A nanobody against a CBS domain-containing protein from Actinomycetota

The surface that the nanobody covered on this CBS domain-containing protein from Actinomycetota was made of helices, their adjoining loops and a patch of neighbouring strand. It was largely nonpolar, with a few acidic side chains and exposed backbone groups available for hydrogen bonding. Every structure and every effect on binding described here was computed, and none was measured.

Target sequence: MARVVADATVADAASAMTAIDVGAVVVGDDERPAALISERDVVRVVASGKDPATVWATDVASTKLVWCDAEATIDQVAARMMDRYVRHILVERDGALVGIVSARDLLGVYSAYGADPETDSA

Starting nanobody sequence: EVQLVESGGGLVQAGGSLRLSCAASGSSVEGSLAGWYRQAPGKQRVVVASILSSLGTYYSNSVKGRFTISRDNAKNTVYLQMNSLKPEDTAVYYCWLLRTVHSSYWGQGTQVTVSS

Co-folded model of the target and the binder:
Amino acid sequence: MARVVADATVADAASAMTAIDVGAVVVGDDERPAALISERDVVRVVASGKDPATVWATDVASTKLVWCDAEATIDQVAARMMDRYVRHILVERDGALVGIVSARDLLGVYSAYGADPETDSA
Amino acid sequence: EVQLVESGGGLVQAGGSLRLSCAASGSSVEGSLAGWYRQAPGKQRVVVASILSSLGTYYSNSVKGRFTISRDNAKNTVYLQMNSLKPEDTAVYYCWLLRTVHSSYWGQGTQVTVSS
């Protein structure tokens, strides 16, 4: 699960994104996080001329979070992304975060190398 | 248990056609992201085509215009119609199904060989 601590900088978030090869991370340790910082947020900080190492992730992260249940079908997830105009959906089980799905995952670039569940280990 | 059973592979001359089928059991293709991947000798497994009701179809540039992915929800089956086949299409083709964010399944693969 891709996360940064609540007092992370934008630079910390960018480092986490590259280390895990993801386009967004949640901010904080809560089971149900309230903030998500994305590559677009990082780009916006850089474009504004600010040093990402001096900007808090919480200050630029999105609080417009859209959730789906862990048992939702991928078609239901995709439909919700389209309806809500979001690029990432947080996946919950019993109110707790268990995953994040990106629009890129749903364009058929979801591969055995990036996001396979453990059941593909054979 | 979810099972994906591929069929329709084989040997075909360049310019020919094949239709691959992937019959799913234990999970529904309706509502799932379904697709076909292929792995040529010495290469990585790569996406060929995928289909999802909310997003439509996706094709890699190398097959666009020649291959058509479809599904039949009543038969719980995904198809790949492969036309104008080239030797470069030679690979093991895998059916793939993503039902939920953490529930994905692979078929065992079917060999497609295109002779010149």

Residues are numbered sequentially along each chain, without an antibody numbering scheme. At the start, the backbones of binder G31 in CDR1 and R99 in CDR3 hydrogen-bonded to the helix carrying target I74 and D75. In CDR2, S54 bonded to target D75, while L55 lay against target A78, M82 and L106. Binder Y37 and W96 rested on target Y110. Each trial made one or more swaps in the template, the best design so far, and was compared with it.

Trial 1 made two CDR3 swaps, R99K and S104I, which were predicted to impair binding severely. R99 had packed against target T73 as well as bonding to I74, whereas S104 had only grazed target T119. The variant could not be placed on the target with confidence, so neither swap could be singled out.

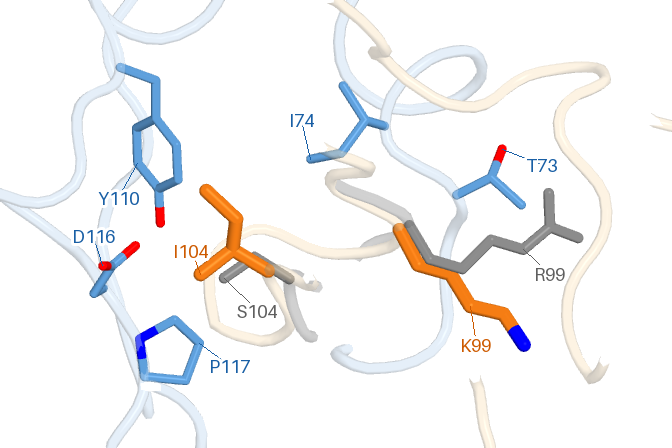
R99K and S104I laid onto the earlier pose near target T73, I74 and P117, with old side chains gray, new ones orange and target residues blue. Each close-up shows one of several predicted models, with close polar atoms joined by dashes; only those that persist from model to model count as bonds in the text.

Trial 2 combined S54K in CDR2 with L98V in CDR3 and was expected to hurt greatly. No reliable pose emerged. Lysine removed the hydroxyl with which S54 had engaged target D75, and valine shortened a side chain that had reached target I74. Either loss may have mattered.

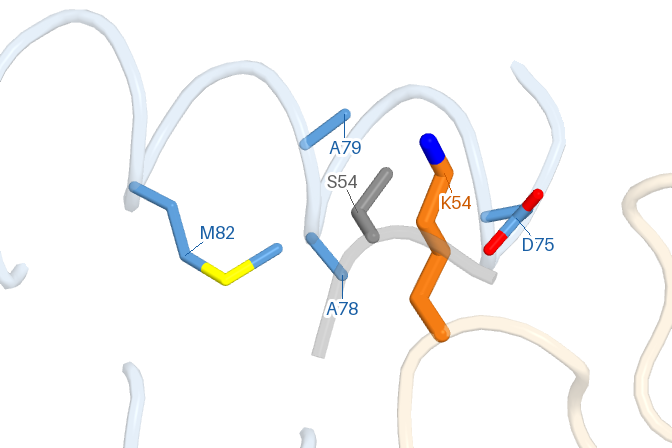
S54K beside target D75, A78, A79 and M82.

In trial 3, S53G, S54G, R99G and H102F were together predicted to destabilize the complex strongly, and its geometry became uncertain. The glycines removed the side chains that had met target D75 and T73, and may also have made CDR2 and CDR3 too flexible.

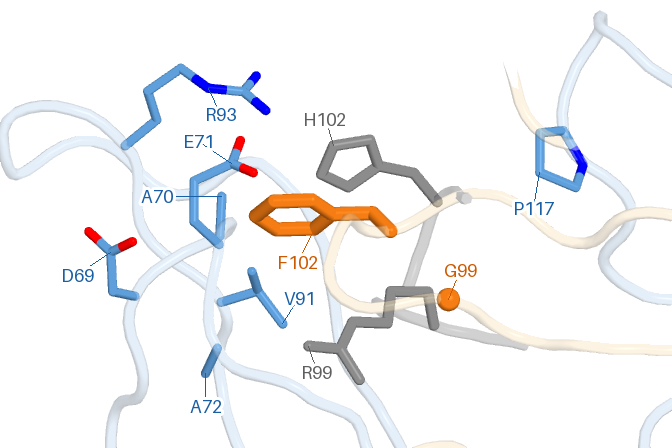
H102F and R99G laid onto the earlier pose near target A70, E71, V91 and R93.

Trial 4 paired R99H with H102F in CDR3, and binding was predicted to improve. H99 kept the backbone hydrogen bond to target I74. Where H102 had only brushed target A70 and R93, F102 packed against A70, V91 and V98, a nonpolar patch that plausibly suited a phenyl ring better than a polar imidazole. The pose also shifted, bringing binder L33 onto target Y110. Both swaps entered the template, their separate contributions unknown.

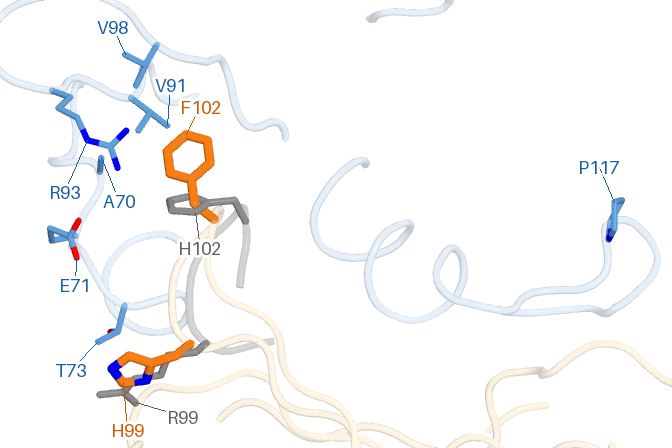
H102F and R99H with target A70, T73, V91 and V98.

Trial 5, V29I in CDR1 with F102V, was expected to hurt badly and left no credible pose. V29 had made no lasting contact with the target, so the loss of the ring from the A70, V91 and V98 patch was the likelier cause, although an effect on the shape of CDR1 remained possible.

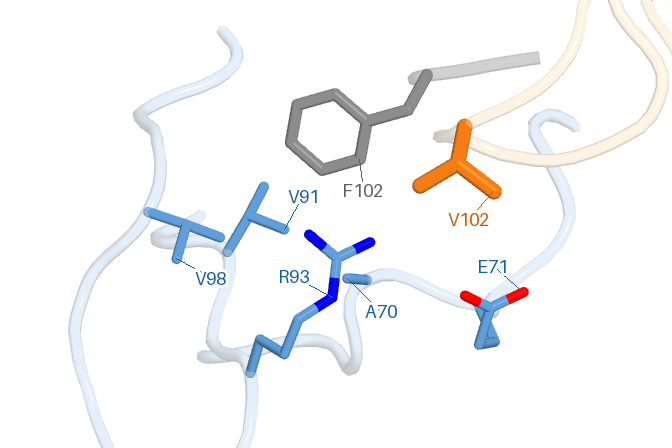
F102V laid onto the earlier pose near target A70, V91 and V98.

Trial 6 made the single CDR2 swap S53E, which was predicted to impair binding sharply. Serine had scarcely touched target D75, and the variant gave no dependable pose. A carboxylate next to an aspartate can be unfavorable, but the contacts did not explain so large an effect.

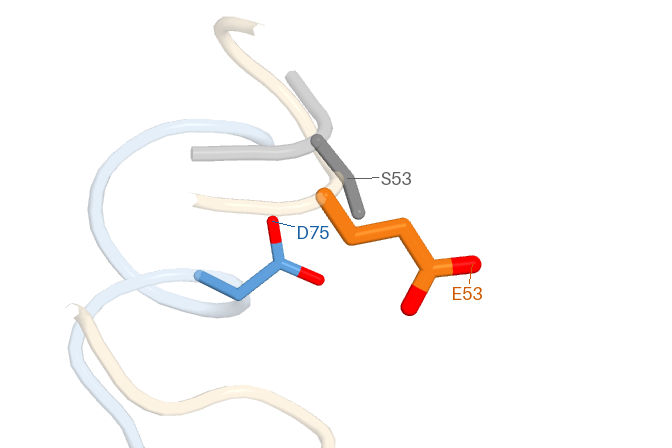
S53E beside target D75.

S54Y, in trial 7, was predicted to destabilize the complex. Serine had bonded to target D75 through both its backbone and its hydroxyl. Tyrosine packed against D75, A79 and M82 but made neither bond, which suggested that the bulky ring held the loop out of hydrogen-bonding position.

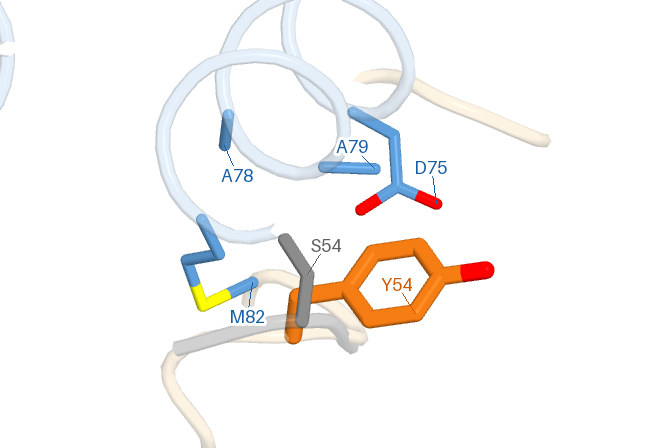
S54Y against target D75, A78, A79 and M82.

For trial 8, L55R and H99G, the prediction was a severe impairment of binding, with no well-defined complex. In this template L55 lightly touched target M82 and Y110, which offered no opposite charge to an arginine. Glycine could in principle have kept the backbone bond from position 99 to target I74, but may have loosened the loop presenting it.

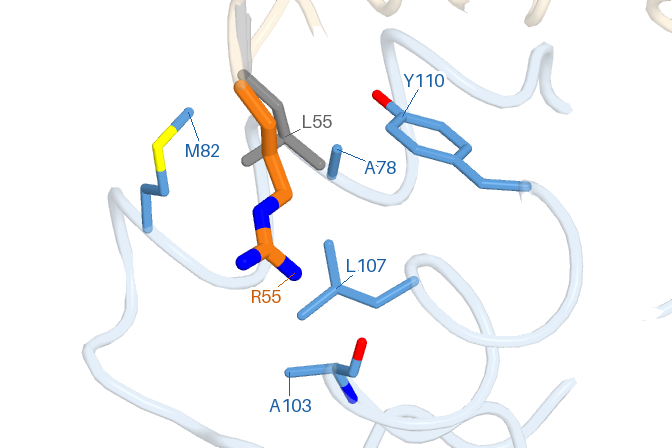
L55R laid onto the earlier pose near target A78, M82 and Y110.

Trial 9 tested L98M alone, and the swap was expected to help. Methionine packed on target I74 just as leucine had, while binder T100 lost its contact with target A72. These contacts did not account for the gain, though a flexible, unbranched chain may have fitted more closely around I74. M98 joined the template.

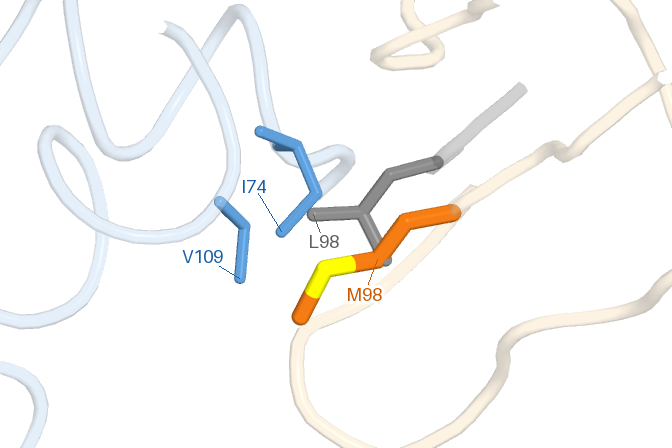
L98M next to target I74 and V109.

Trial 10 introduced G31L, I51F, L55V and Y58S, a set predicted to destabilize the complex severely. No convincing pose was found. In the template, CDR2 now leaned on target Y110: L55 packed on it and bonded to it through the backbone, and Y58 lay on Y110 and S111 and bonded to the S111 backbone. Shrinking both probably weakened that grip, and leucine may have crowded the close backbone approach of G31 to target D75.

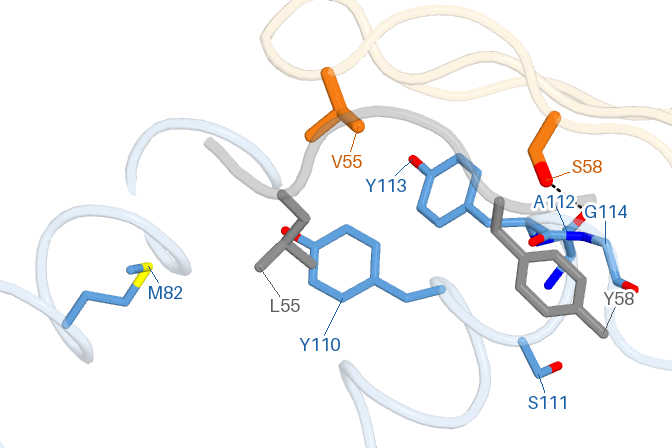
Y58S and L55V near target M82, Y110 and S111.

Trial 11 made the swaps L55I and Y58R, which were predicted to impair binding. I55 left target Y110 for A78, and R58 still touched Y110 but lost S111. As the pose shifted, binder S50, L52 and G56 also lost their contacts with Y110. The CDR2 contacts around this tyrosine thus appeared to depend on one another.

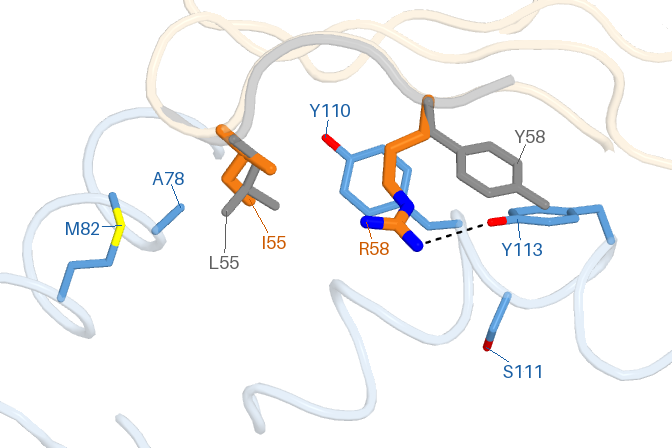
Y58R and L55I with target A78, Y110 and S111.

In trial 12, S54I and T57S were expected to leave binding essentially unchanged. Isoleucine gave up the hydroxyl bond to target D75 but, unlike tyrosine, kept the backbone bond, and it packed along D75, A78, A79 and M82. The wider packing may have offset the lost bond. S57 bonded to target Y110 through its backbone as threonine had, and binder Y37 gained a bond to the backbone of target V109. The template was kept.

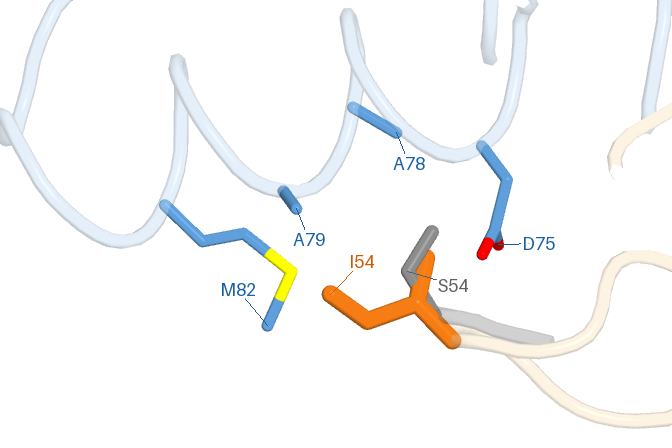
S54I along target D75, A78, A79 and M82.

Trial 13, with S54A and H99L, was expected to hurt. The backbone bonds to target D75 and I74 both survived. However, A54 lost the hydroxyl bond and packed only on target A78 and A79, and L99 lacked the contact that histidine had made with target T73. Alanine may have been too small to compensate, but the cost could not be divided between the swaps.

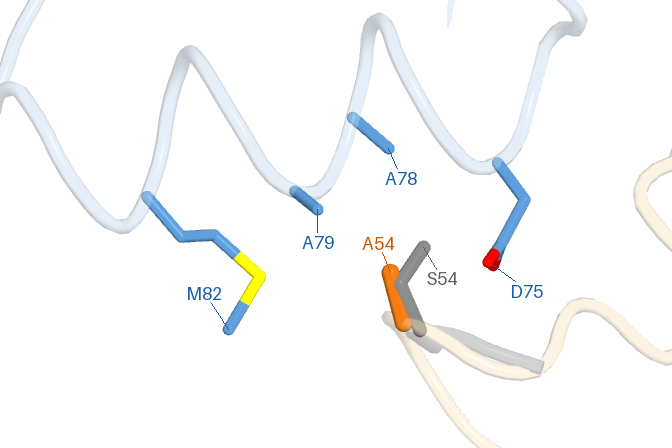
S54A beside target D75, A78, A79 and M82.

Trial 14 joined L55I to F102W, and a large destabilization of the complex was predicted. I55 again moved from target Y110 to A78. W102 bonded to the backbone of target A70 and still touched V98, but no longer packed on A70 or V91, perhaps because the indole was too large. The pose shifted, separating binder S50 and L52 from Y110 and binder V47 from target A112.

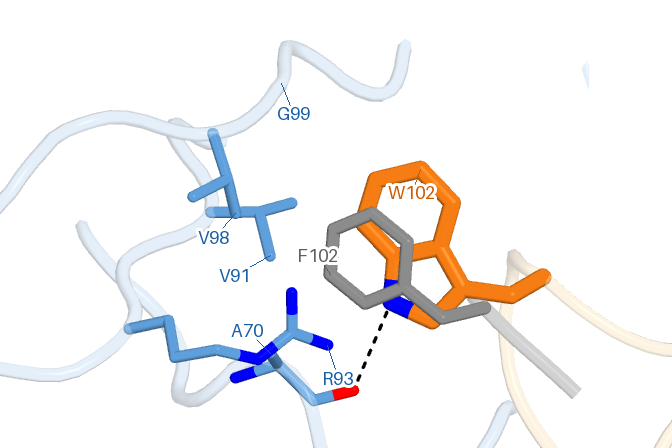
F102W among target A70, V91 and V98.

The swaps of trial 15, S53D, L55K, V101Y and F102Y, were predicted to impair binding greatly and yielded no trustworthy pose. Binder V101 had nestled against target I74, V91 and V101, next to the patch held by F102. Tyrosines at both positions added bulk and hydroxyls to a nonpolar surface, while the CDR2 swaps put charges near target D75 and Y110. Any of these could have contributed.

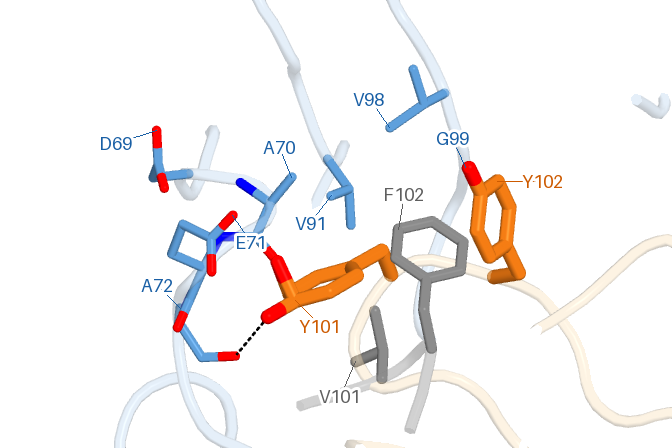
V101Y and F102Y near target A70, V91 and V98.

Trial 16 combined S50N, S53E, S54I and T57S, all in CDR2, and was predicted to stabilize the complex. Where S50 had bonded to the backbone of target Y110, the longer amide of N50 reached the backbones of both V109 and Y110. E53 made a backbone bond to target D75 despite their like charges, and I54 packed as in trial 12. S57 now only skimmed Y110, and binder V101 lost contact with target I74. Since S54I and T57S had been neutral together, the gain appeared to need S50N, S53E or both. S53E alone had been predicted to hurt greatly, so its effect evidently depended on its neighbours. All four swaps were carried into the template.

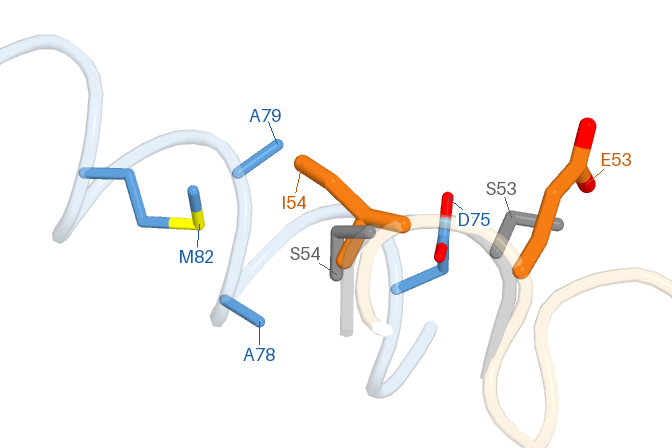
S54I and S53E with target D75, A78, A79 and M82.

In trial 17, L52F, I54G, Y58S and T100I were expected to hurt severely, and the binder had no settled position. L52 had bridged target I74, D75 and Y110, where a rigid ring may not have fitted. The swaps at 54 and 58 stripped away packing on the D75 helix and on Y110, and T100I placed a hydrocarbon beside the charged target E71.

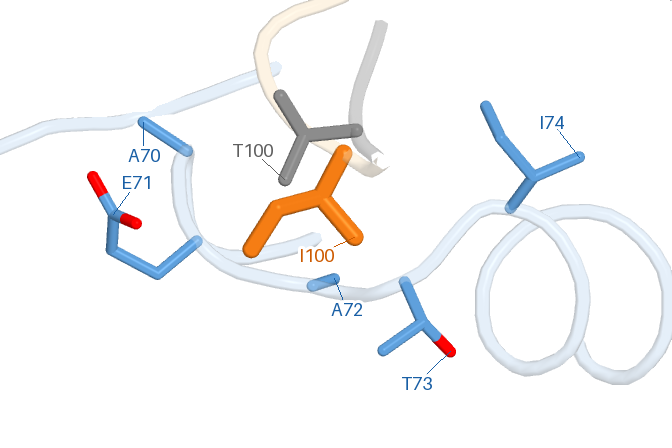
T100I laid onto the earlier pose near target E71, A72 and T73.

Trial 18 brought together L33F, L55I, T100D and F102I, with binding predicted to be greatly impaired. The pose could not be resolved. L33 had packed among target I74, V109 and Y110, possibly with little room to spare, and D100 would have faced the like charge of target E71. The packing of L55 and F102 was also put at risk.

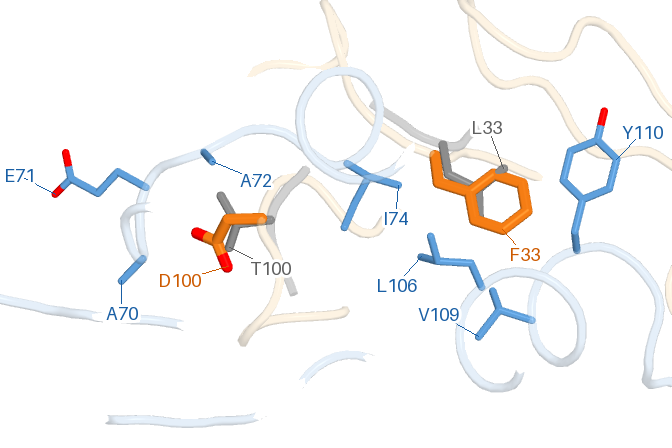
L33F and T100D near target E71, I74, V109 and Y110.

Trial 19 made E53P and M98L, which were predicted to destabilize the complex strongly and gave no confident structure. Proline lacks an amide hydrogen and restricts the backbone, so it may have broken the bond from position 53 to target D75. M98L also reversed the favorable swap against target I74.

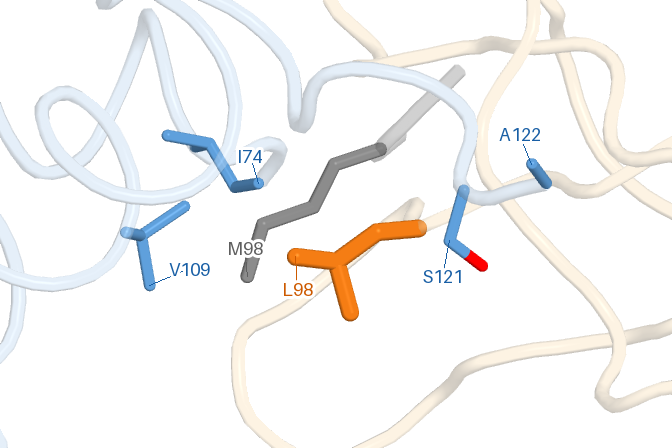
M98L near target I74 and V109.

The best design overall was that of trial 16, carrying S50N, S53E, S54I, T57S, L98M, R99H and H102F. It was predicted to bind far better than the starting nanobody, although its modelled interface was only moderately confident.

Final nanobody sequence: EVQLVESGGGLVQAGGSLRLSCAASGSSVEGSLAGWYRQAPGKQRVVVANILEILGSYYSNSVKGRFTISRDNAKNTVYLQMNSLKPEDTAVYYCWLMHTVFSSYWGQGTQVTVSS

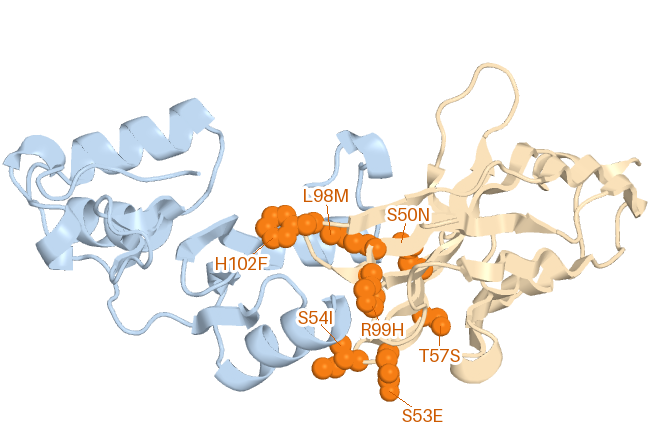
The final complex, with the target pale blue, the binder pale orange and the side chains that differ from the start as orange spheres.

Taken together, the predictions favored a binder that laid its backbone against target I74 and D75, from positions 31, 53, 54 and 99, and surrounded I74 with the aliphatic chains of L33, L52 and M98. At position 54 they accepted serine for its hydrogen bond or isoleucine for its packing, each with the backbone bond intact. Around target V109 and Y110 they favored the amide of N50, leucine at 55 and tyrosine at 58. On the nonpolar patch around target V91 they favored valine at binder position 101 and phenylalanine at 102, alongside histidine at 99.

The predictions disfavored tyrosine at 54, and glutamate at 53 without the accompanying CDR2 swaps. They also went against designs with glycine or proline replacing loop residues at the interface, beta-branched or charged side chains at 55, or any replacement tried for F102, although these were seen only in combination with other swaps.